# A nanobody against a TadE-like protein, substitution by substitution

The target is a TadE-like domain-containing protein from Polymorphobacter multimanifer, possibly a single domain of it: MMLFLTGTIQYGFMMFTYNSMLTAARAGARFAALGGANNAAVTTMVQGLLPGWVAPGDIEVTSSVVNGNQVRVNVTIPASASTVLRFGPMPETLRADVVMLQES

The starting binder is a 117-residue nanobody: QVQLQESGGGLVQPGGSLRLSCAASGSISSFDIMGWYRQAPGKQRELVAAILSNGVTWYADSVKGRFTISRDNAKNTVYLQMNSLKPEDTAVYYCTAFSEARGGLYWGQGTQVTVSS

Structure prediction before any mutation:
């Protein structure tokens, strides 16, 4: 009973963290797609939108223009940073990747 | 639905100061990021400053040390204090806000700031 409840709670933290990464990546991409928001701005936005249990040093953010007219924002953390408990094998990282058309 | 209304723009001499305000029709505590963009004629939009829900701020290099972003949740208002204004700061300033829960990005109509002798 206690292991199932603990496992459910930990996967809830992982899913909440991942959903926050998607929100953060979308926010960063929206601001970058408008122009004038550089990698430092996007990184600050993403780091501020992730839950407090994710250490800032674990958060990798890239923001780049791809195909000449698209903004790509990638947010990557170690999967262990998204949860307190580990249940067997996990991916090494969680990634959120968002692409938006750049506005002129 | 949220509406953002900017105010406080105008004509000011170089070295002067202005304080822009952005009043929201709803609670600003529901926004993940609020900020200010500016756009001068013939130039691309530039993110000037942003403030996150946790109080963290970001500033463009062109305005660091001169501009300060802040918010007052009780008044549902975000401010941009602009000091030591230069002619290069002349632009339309737009308030922006982002909330995933409220459907993304919101803009105001803009307020003109002109820095000229």
């Amino acid at each position: 009973m206690m292991l199932f409840l603990t496992g459910t709670i930990q996967y809830g933290f992982m899913m909440f963290t991942y959903n926050s990464m998607l929100t953060a990546a979308r926010a960063g991409a929206r601001f970058a797609a408008l122009g004038g928001a550089n990698n430092a701005a996007v990184t600050t936005m993403v780091q501020g939108l992730l839950p407090g249990w994710v250490a800032p040093g674990d958060i990798e953010v890239t923001s780049s223009v791809v195909n000449g007219n698209q903004v790509r924002v990638n947010v990557t953390i170690p999967a262990s940073a998204s949860t307190v408990l580990r249940f067997g094998p996990m991916p090494e990282t969680l990634r959120a990747d968002v692409v938006m058309l750049q506005e002129s | 639905q949220v509406q953002l209304q900017e105010s406080g723009g105008g004509l000011v001499q170089p070295g002067g100061s202005l304080r822009l305000s952005c009043a929201a029709s709803g609670s600003i505590s529901s926004f993940d990021i609020m900020g200010w963009y500016r756009q001068a004629p013939g130039k691309q939009r530039e993110l000037v400053a942003a403030i996150l829900s946790n109080g963290v701020t970001w500033y463009a290099d062109s305005v660091k040390g001169r501009f300060t972003i802040s918010r007052d949740n009780a008044k549902n208002t975000v401010y941009l204090q602009m000091n030591s204004l230069k002619p290069e700061d002349t632009a339309v300033y737009y308030c922006t806000a982002f909330s995933e829960a409220r459907g993304g990005l919101y803009w105001g109509q803009g307020t003109q700031v002109t820095v000229s002798s």

Residues are numbered sequentially along each chain, not by an antibody scheme. The site spans two helical stretches of the target, one presenting T23, R26, A27, R30, F31 and L34, the other A41, T44, M45, G48 and L49. The loop from G35 to N38 joins them, and E103 lies at the edge. The nanobody meets this largely nonpolar surface with its three CDRs and with framework residues Y37, R45, L47 and W107.

All structures and outcomes here are a structural model's predictions, plausible but never measured. Each trial modifies the best design so far, the incumbent, and is compared with it.

## The nonpolar centre of the interface

Trial 1 is L52R, in CDR2, where the leucine rests against target M45 and G48. The variant ranks far lower, and the model cannot place it reliably. A long, charged side chain probably finds nothing on this nonpolar patch to repay the loss of its water.

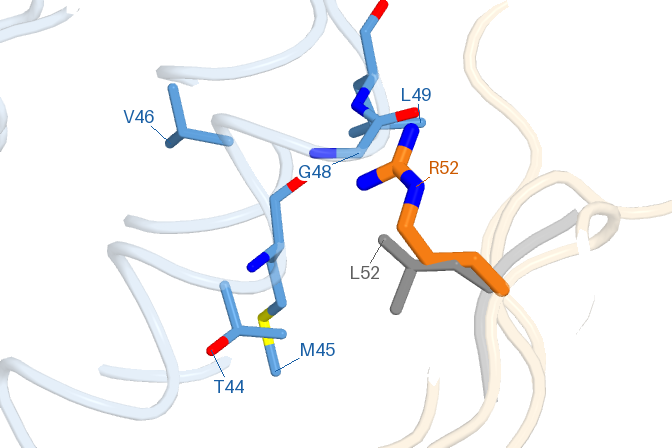
L52R laid onto the incumbent's pose near target M45, G48 and L49, with the old side chain gray, the new one orange and target residues blue. Only one of the repeated predictions is pictured each time, with dashes for its possible hydrogen bonds; only those that persist from model to model count as bonds in the text.

Trial 2 makes T96M in CDR3, replacing a threonine that only grazes target F31. Computed binding is essentially unchanged, so the incumbent stays. The methionine lies against F31, and binder R45 gains contact with target L34. However, binder Y37 loses its packing and hydrogen bond with F31, and binder I33 leaves target L49. The gains and losses seem to cancel.

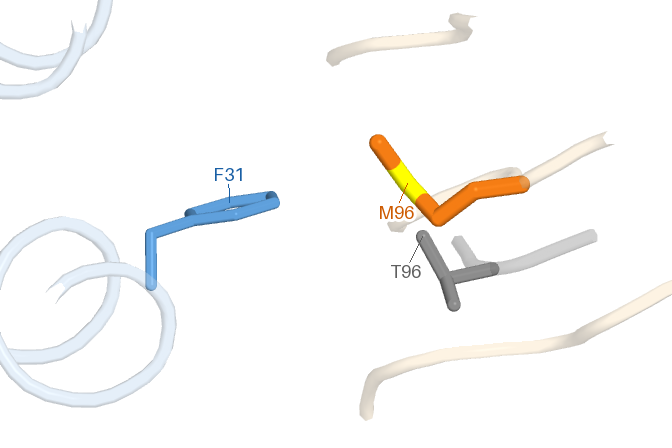
T96M beside target F31.

Trial 3, I33A, shortens a CDR1 residue that bridges the two helices by touching target F31, M45 and L49. It underperforms in silico. The nanobody adopts a different pose, with the alanine against target R30 and L34. A methyl group is presumably too small to hold the original arrangement together.

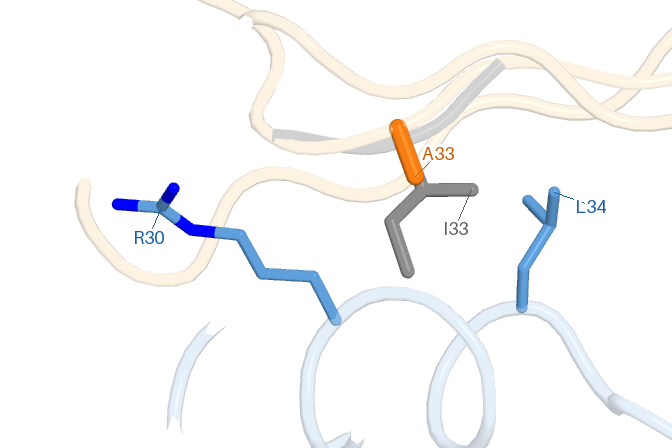
I33A near target R30 and L34, with the old binder laid onto the new pose.

In trial 4, L105F changes a CDR3 leucine that contacts target F31 and L34. The substitution is predicted to be tolerated, with no clear gain, and is not kept. The ring preserves those contacts and also reaches target R30, suggesting that this position has room for a larger hydrophobic group but little need of one.

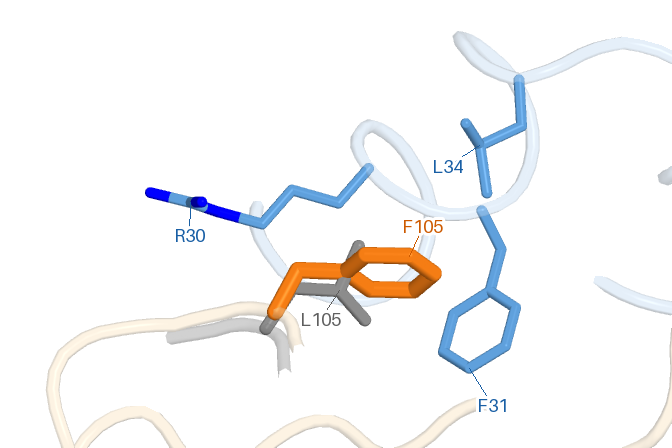
L105F with target R30, F31 and L34.

Trial 5 tries I33F at the isoleucine lodged among target F31, M45 and L49. Computed binding goes down sharply, and no dependable pose emerges. Phenylalanine is hydrophobic too, so shape is the likely problem: a rigid ring may not fit the space that a compact, branched side chain fills.

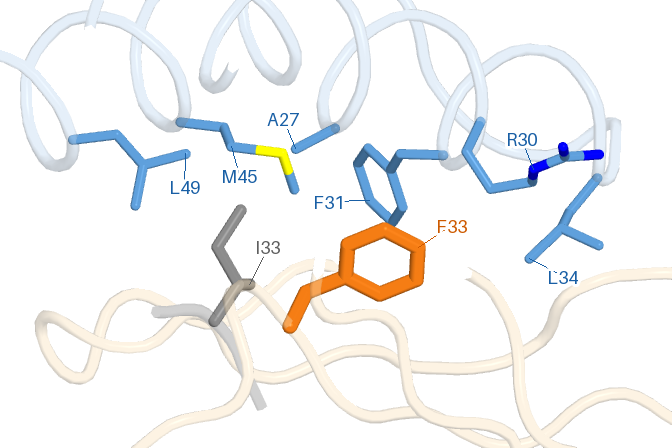
I33F and the surrounding target residues, including F31, M45 and L49.

## The CDR2 and CDR3 flanks

Trial 6 is T57Y, at a CDR2 threonine on the fringe of target T44. The variant ranks level with the incumbent and is set aside. The tyrosine makes no more of T44 than the threonine does, although binder L52 picks up target L49. Position 57 appears too peripheral for extra bulk to count.

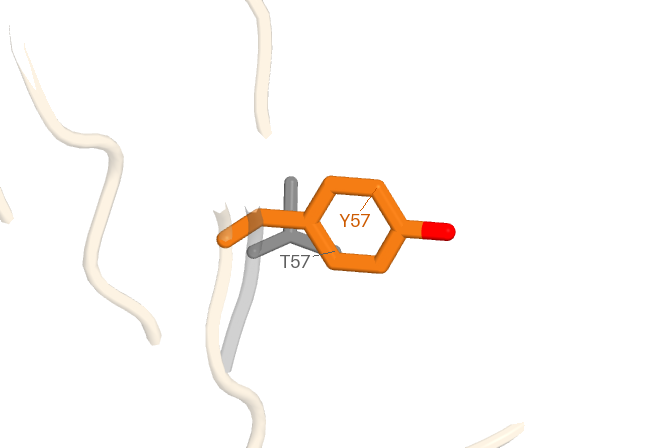
T57Y, with no target residue close enough to be drawn.

Trial 7 combines L52G, N54F and T57R in CDR2. The leucine contacts target M45 and G48, while the asparagine and threonine merely brush target G48 and T44, respectively. Together the substitutions are predicted to diminish binding. The glycine has no lasting contact, and the phenylalanine and arginine stay marginal, though binder V56 now meets G48. Losing the leucine's packing is a plausible cause, but this trial cannot separate the three effects.

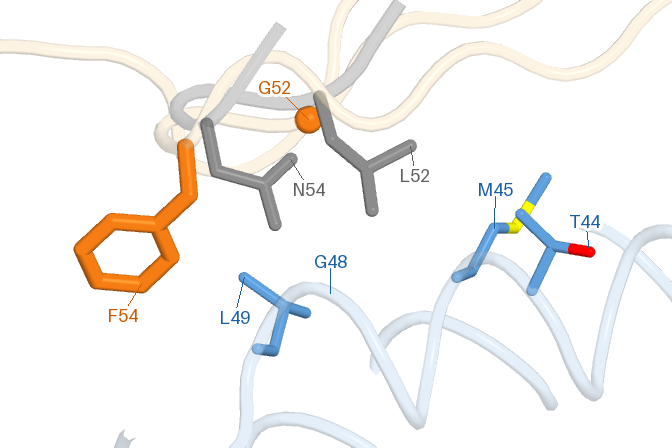
L52G and N54F near target T44, M45, G48 and L49.

Trial 8 brings together I33V, L52I and V56H. Binder I33 sits against target F31, M45 and L49, binder L52 against M45 and G48, and binder V56 just within reach of target T44. The combination is predicted to be severely damaging, and its placement is too uncertain to read contacts from. Shortening residue 33 could contribute, given the alanine result, but no single substitution can be blamed.

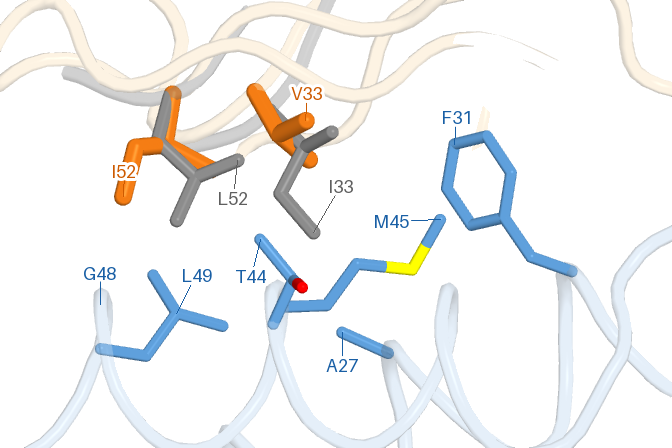
I33V and L52I laid onto the incumbent's pose near target F31, M45, G48 and L49.

Trial 9, L105S, puts a small polar residue in place of the leucine covering target F31 and L34. This design ranks lower. The serine contacts target E103 instead, and binder F98 loses its hold on F31. Since phenylalanine is tolerated here and serine is not, the position probably needs hydrophobic bulk.

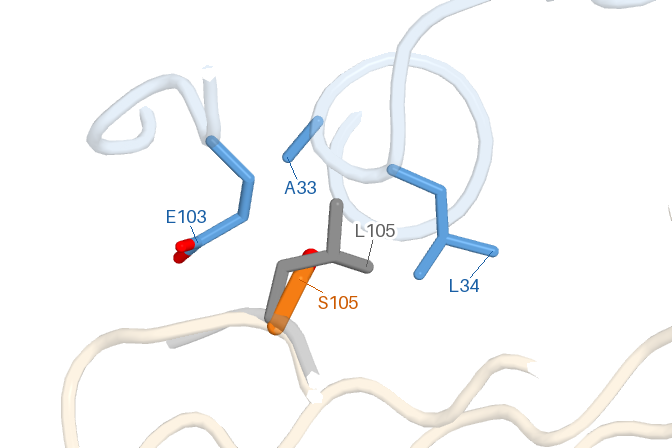
L105S near target A33, L34 and E103, with the old binder laid onto the new pose.

Trial 10 tests L52I alone, altering the branching of the side chain that meets target M45 and G48. It outperforms the starting design in silico and becomes the incumbent. The isoleucine keeps those contacts and adds target L49, while binder N54 settles against G48. With size and hydrophobicity unchanged, a closer fit to the helix is the likely explanation. The result also suggests that the loss in trial 8 involves the other substitutions.

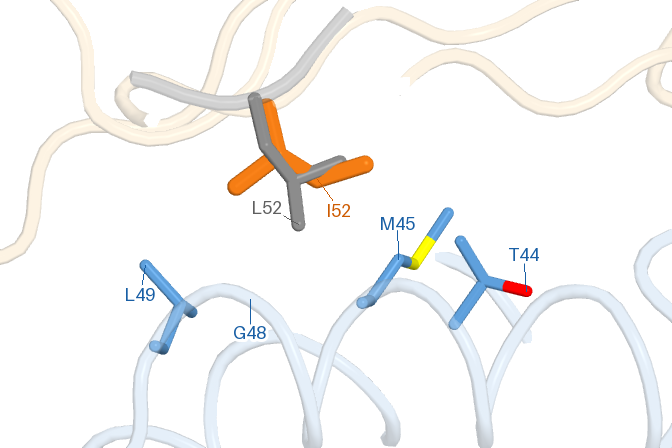
L52I with target T44, M45, G48 and L49.

## The polar edge at target T23 and R26

Trial 11 introduces E100P in CDR3, where the incumbent's glutamate lies against target T23 and forms a salt bridge with target R26. The variant underperforms badly in silico, with no well-defined complex. Proline removes the charge, but it also constrains the backbone and lacks an amide hydrogen, so it may distort the loop.

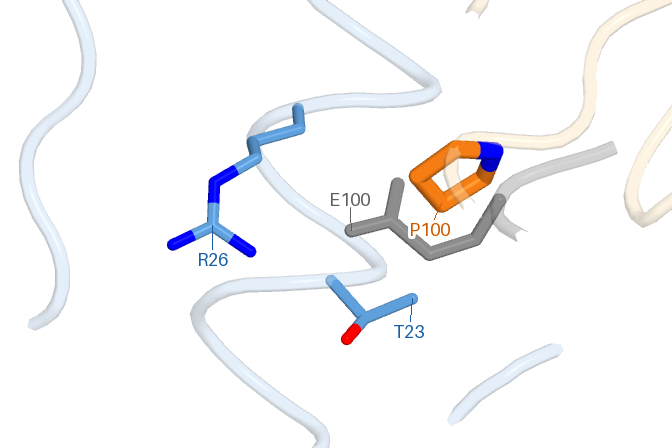
E100P laid onto the incumbent's pose beside target T23 and R26.

Trial 12, E100K, reverses the charge of that same glutamate, the partner of target T23 and R26. The ranking hardly moves, and the glutamate is retained. The lysine still touches T23, but the salt bridge is gone. That ion pair therefore seems to contribute little, as is common at solvent-exposed edges, which makes backbone geometry the better explanation for the proline result.

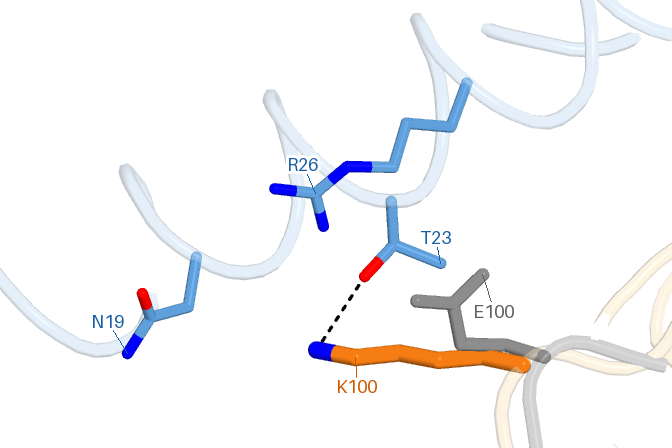
E100K near target N19, T23 and R26.

## The surfaces around target M45, L49 and F31

Trial 13 makes A50Y, enlarging a CDR2 alanine that scarcely reaches target M45. The model finds it neutral, and it is not carried forward. The tyrosine lies against target A41 and M45 and hydrogen-bonds to their backbone, while binder N54 loses target G48. The contacts do not readily explain why so much new interaction earns nothing.

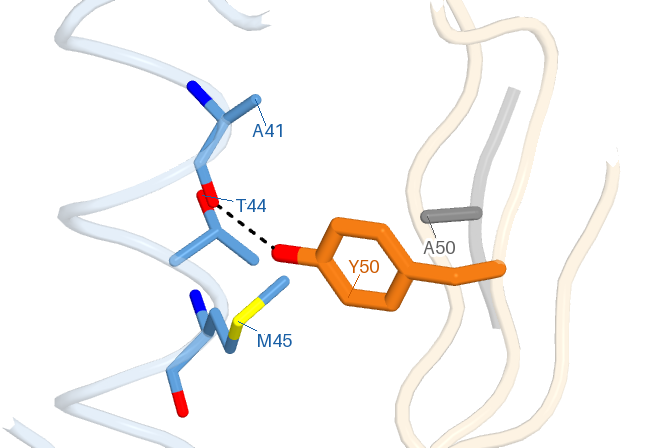
A50Y with target A41, T44 and M45.

Trial 14 combines D32I in CDR1 with S53N and N54S in CDR2. The old aspartate and serine only skim target L49, and the old asparagine rests on target G48. The set is predicted to boost binding, and all three join L52I in the new incumbent.

Binder I32 now packs against L49, binder S54 hydrogen-bonds to the G48 backbone, and binder N53 remains marginal. Elsewhere, binder V56 gains contact with G48 and binder E100 a hydrogen bond to target T23. Trading a carboxylate for a hydrophobe beside a leucine makes chemical sense, as does the new backbone bond, but the credit belongs to the group.

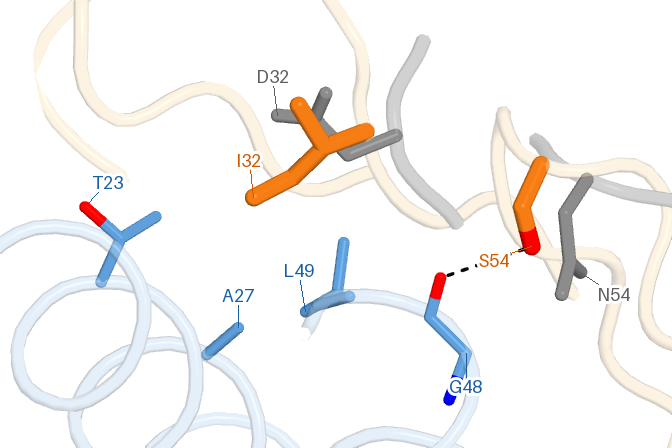
D32I and N54S with target T23, A27, G48 and L49.

Trial 15 is F98Y, adding a hydroxyl to the CDR3 ring that lies along target R26, A27, R30 and F31. Computed binding holds steady, and the phenylalanine stays. The tyrosine keeps A27, R30 and F31 but no longer contacts R26, and binder E100 loses its hydrogen bond to target T23. The shared aromatic ring probably does most of the work.

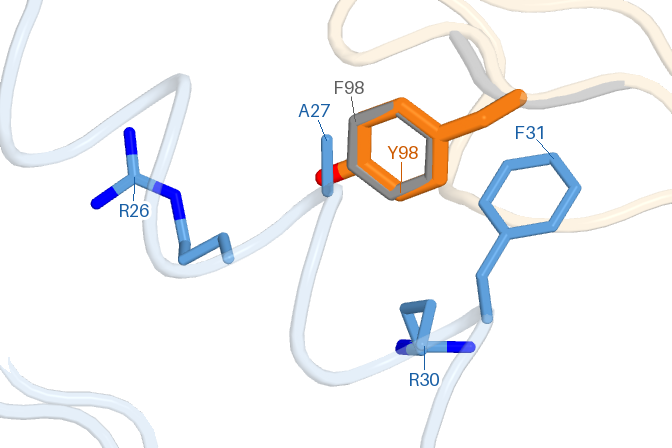
F98Y against target R26, A27, R30 and F31.

In trial 16, I33W replaces the isoleucine that spans target F31, M45 and L49. The variant ranks far below the incumbent. The tryptophan contacts target R30, F31, L34 and M45 and hydrogen-bonds to the backbone of target A27, and binder I32 and L47 also gain contacts. Yet residue 33 loses L49, and binder Y37 loses its packing against F31 and its hydrogen bonds to the backbone of target F31 and G35. The bulky ring apparently makes room for itself at the expense of the framework's fit.

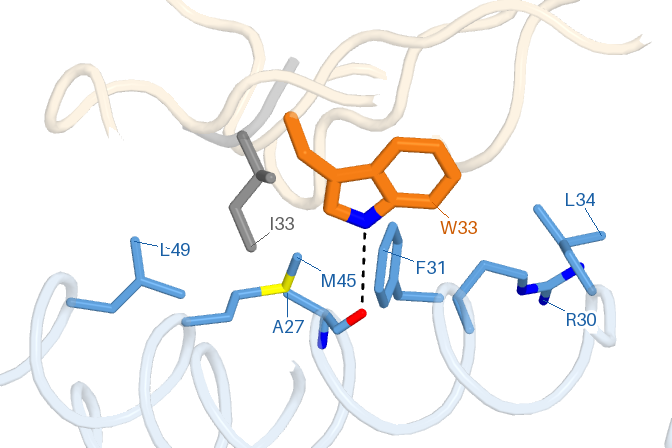
I33W among target A27, R30, F31, L34, M45 and L49.

Trial 17 tries I52D, where the isoleucine covers target M45, G48 and L49. The predicted loss of binding is large, and the model settles on no trustworthy arrangement. Aspartate fares as arginine does, suggesting that this patch rejects a charge of either sign.

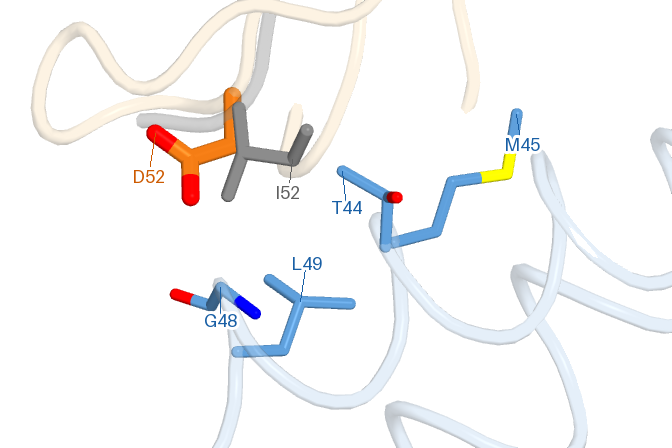
I52D laid onto the incumbent's pose near target M45, G48 and L49.

Trial 18, I52H, offers a histidine to the same surface of target M45, G48 and L49. Computed binding drops steeply, again without a reliable pose. Even when neutral, histidine is flat and polar, and is probably a poor stand-in for a branched aliphatic side chain.

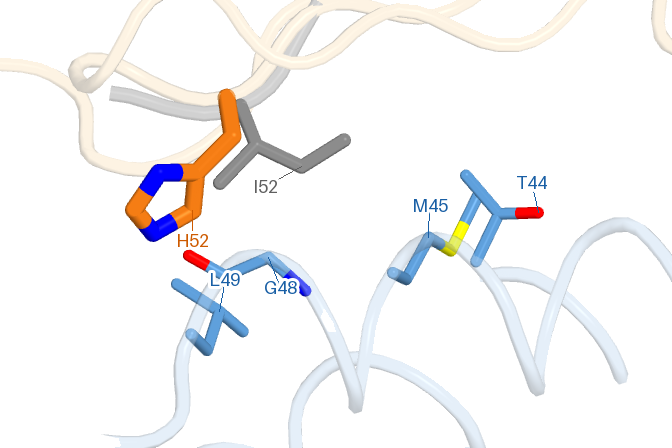
I52H laid onto the incumbent's pose near target M45, G48 and L49.

Trial 19 combines I33M, T57S and E100L. The isoleucine contacts target F31, M45 and L49, the threonine is marginally near target T44, and the glutamate bonds to target T23 and R26. The variant is predicted to be far weaker and cannot be positioned with any certainty. Position 33 is a natural suspect, since every replacement there accompanies a loss, but the substitutions are not tested separately.

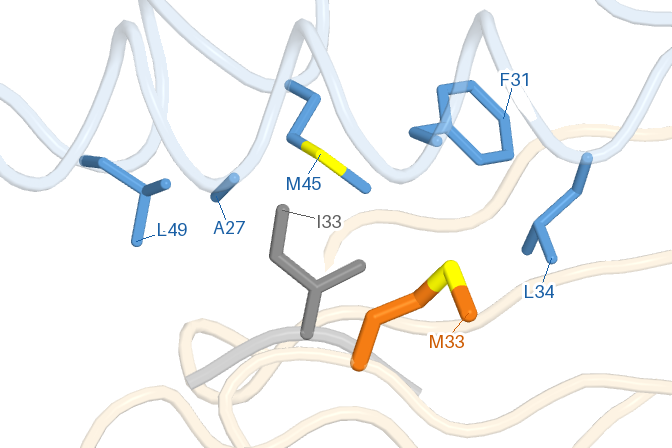
I33M with target A27, F31, L34, M45 and L49.

## The assembled interface

The best design overall is the one from trial 14, carrying D32I, L52I, S53N and N54S. It ranks far above the starting nanobody, although the model is only moderately confident of its interface.

Its sequence is: QVQLQESGGGLVQPGGSLRLSCAASGSISSFIIMGWYRQAPGKQRELVAAIINSGVTWYADSVKGRFTISRDNAKNTVYLQMNSLKPEDTAVYYCTAFSEARGGLYWGQGTQVTVSS

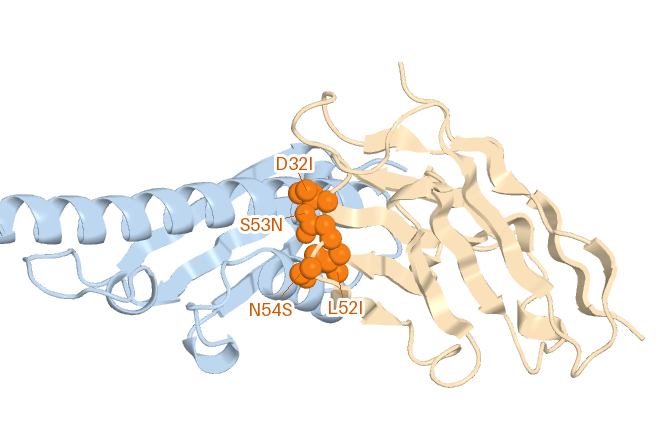
The whole final complex, with the target pale blue, the binder pale orange and the side chains that differ from the start as orange spheres.

## What this target wants from a binder

The predictions favor a closely fitted hydrophobic centre over target F31, M45 and L49. Binder position 33 prefers isoleucine to both smaller alanine and larger aromatic rings. Position 52 also does best with isoleucine, ahead of leucine, while charged residues and histidine are strongly disfavored. Beside these, the preferred design has a hydrophobic residue 32 against target L49 and a serine at 54 bonded to the target G48 backbone, features supported only in combination with N53.

Along the other helix, the model accepts either phenylalanine or tyrosine at binder position 98, and wants a substantial hydrophobe at 105 to cover target F31 and L34. Framework Y37, R45, L47 and W107 engage the end of that helix and the following loop, and binder W58 lies against target A41 and T44. These residues are never substituted, so their importance is inferred from contacts alone.

The edges look more forgiving. Binder position 100 accepts either charge, though not proline, and the larger side chains tried singly at 50, 57 and 96 bring no predicted benefit. Above all, the predictions favor keeping charge and ill-fitting bulk away from positions 33 and 52, and preserving the existing fit over simply adding contacts.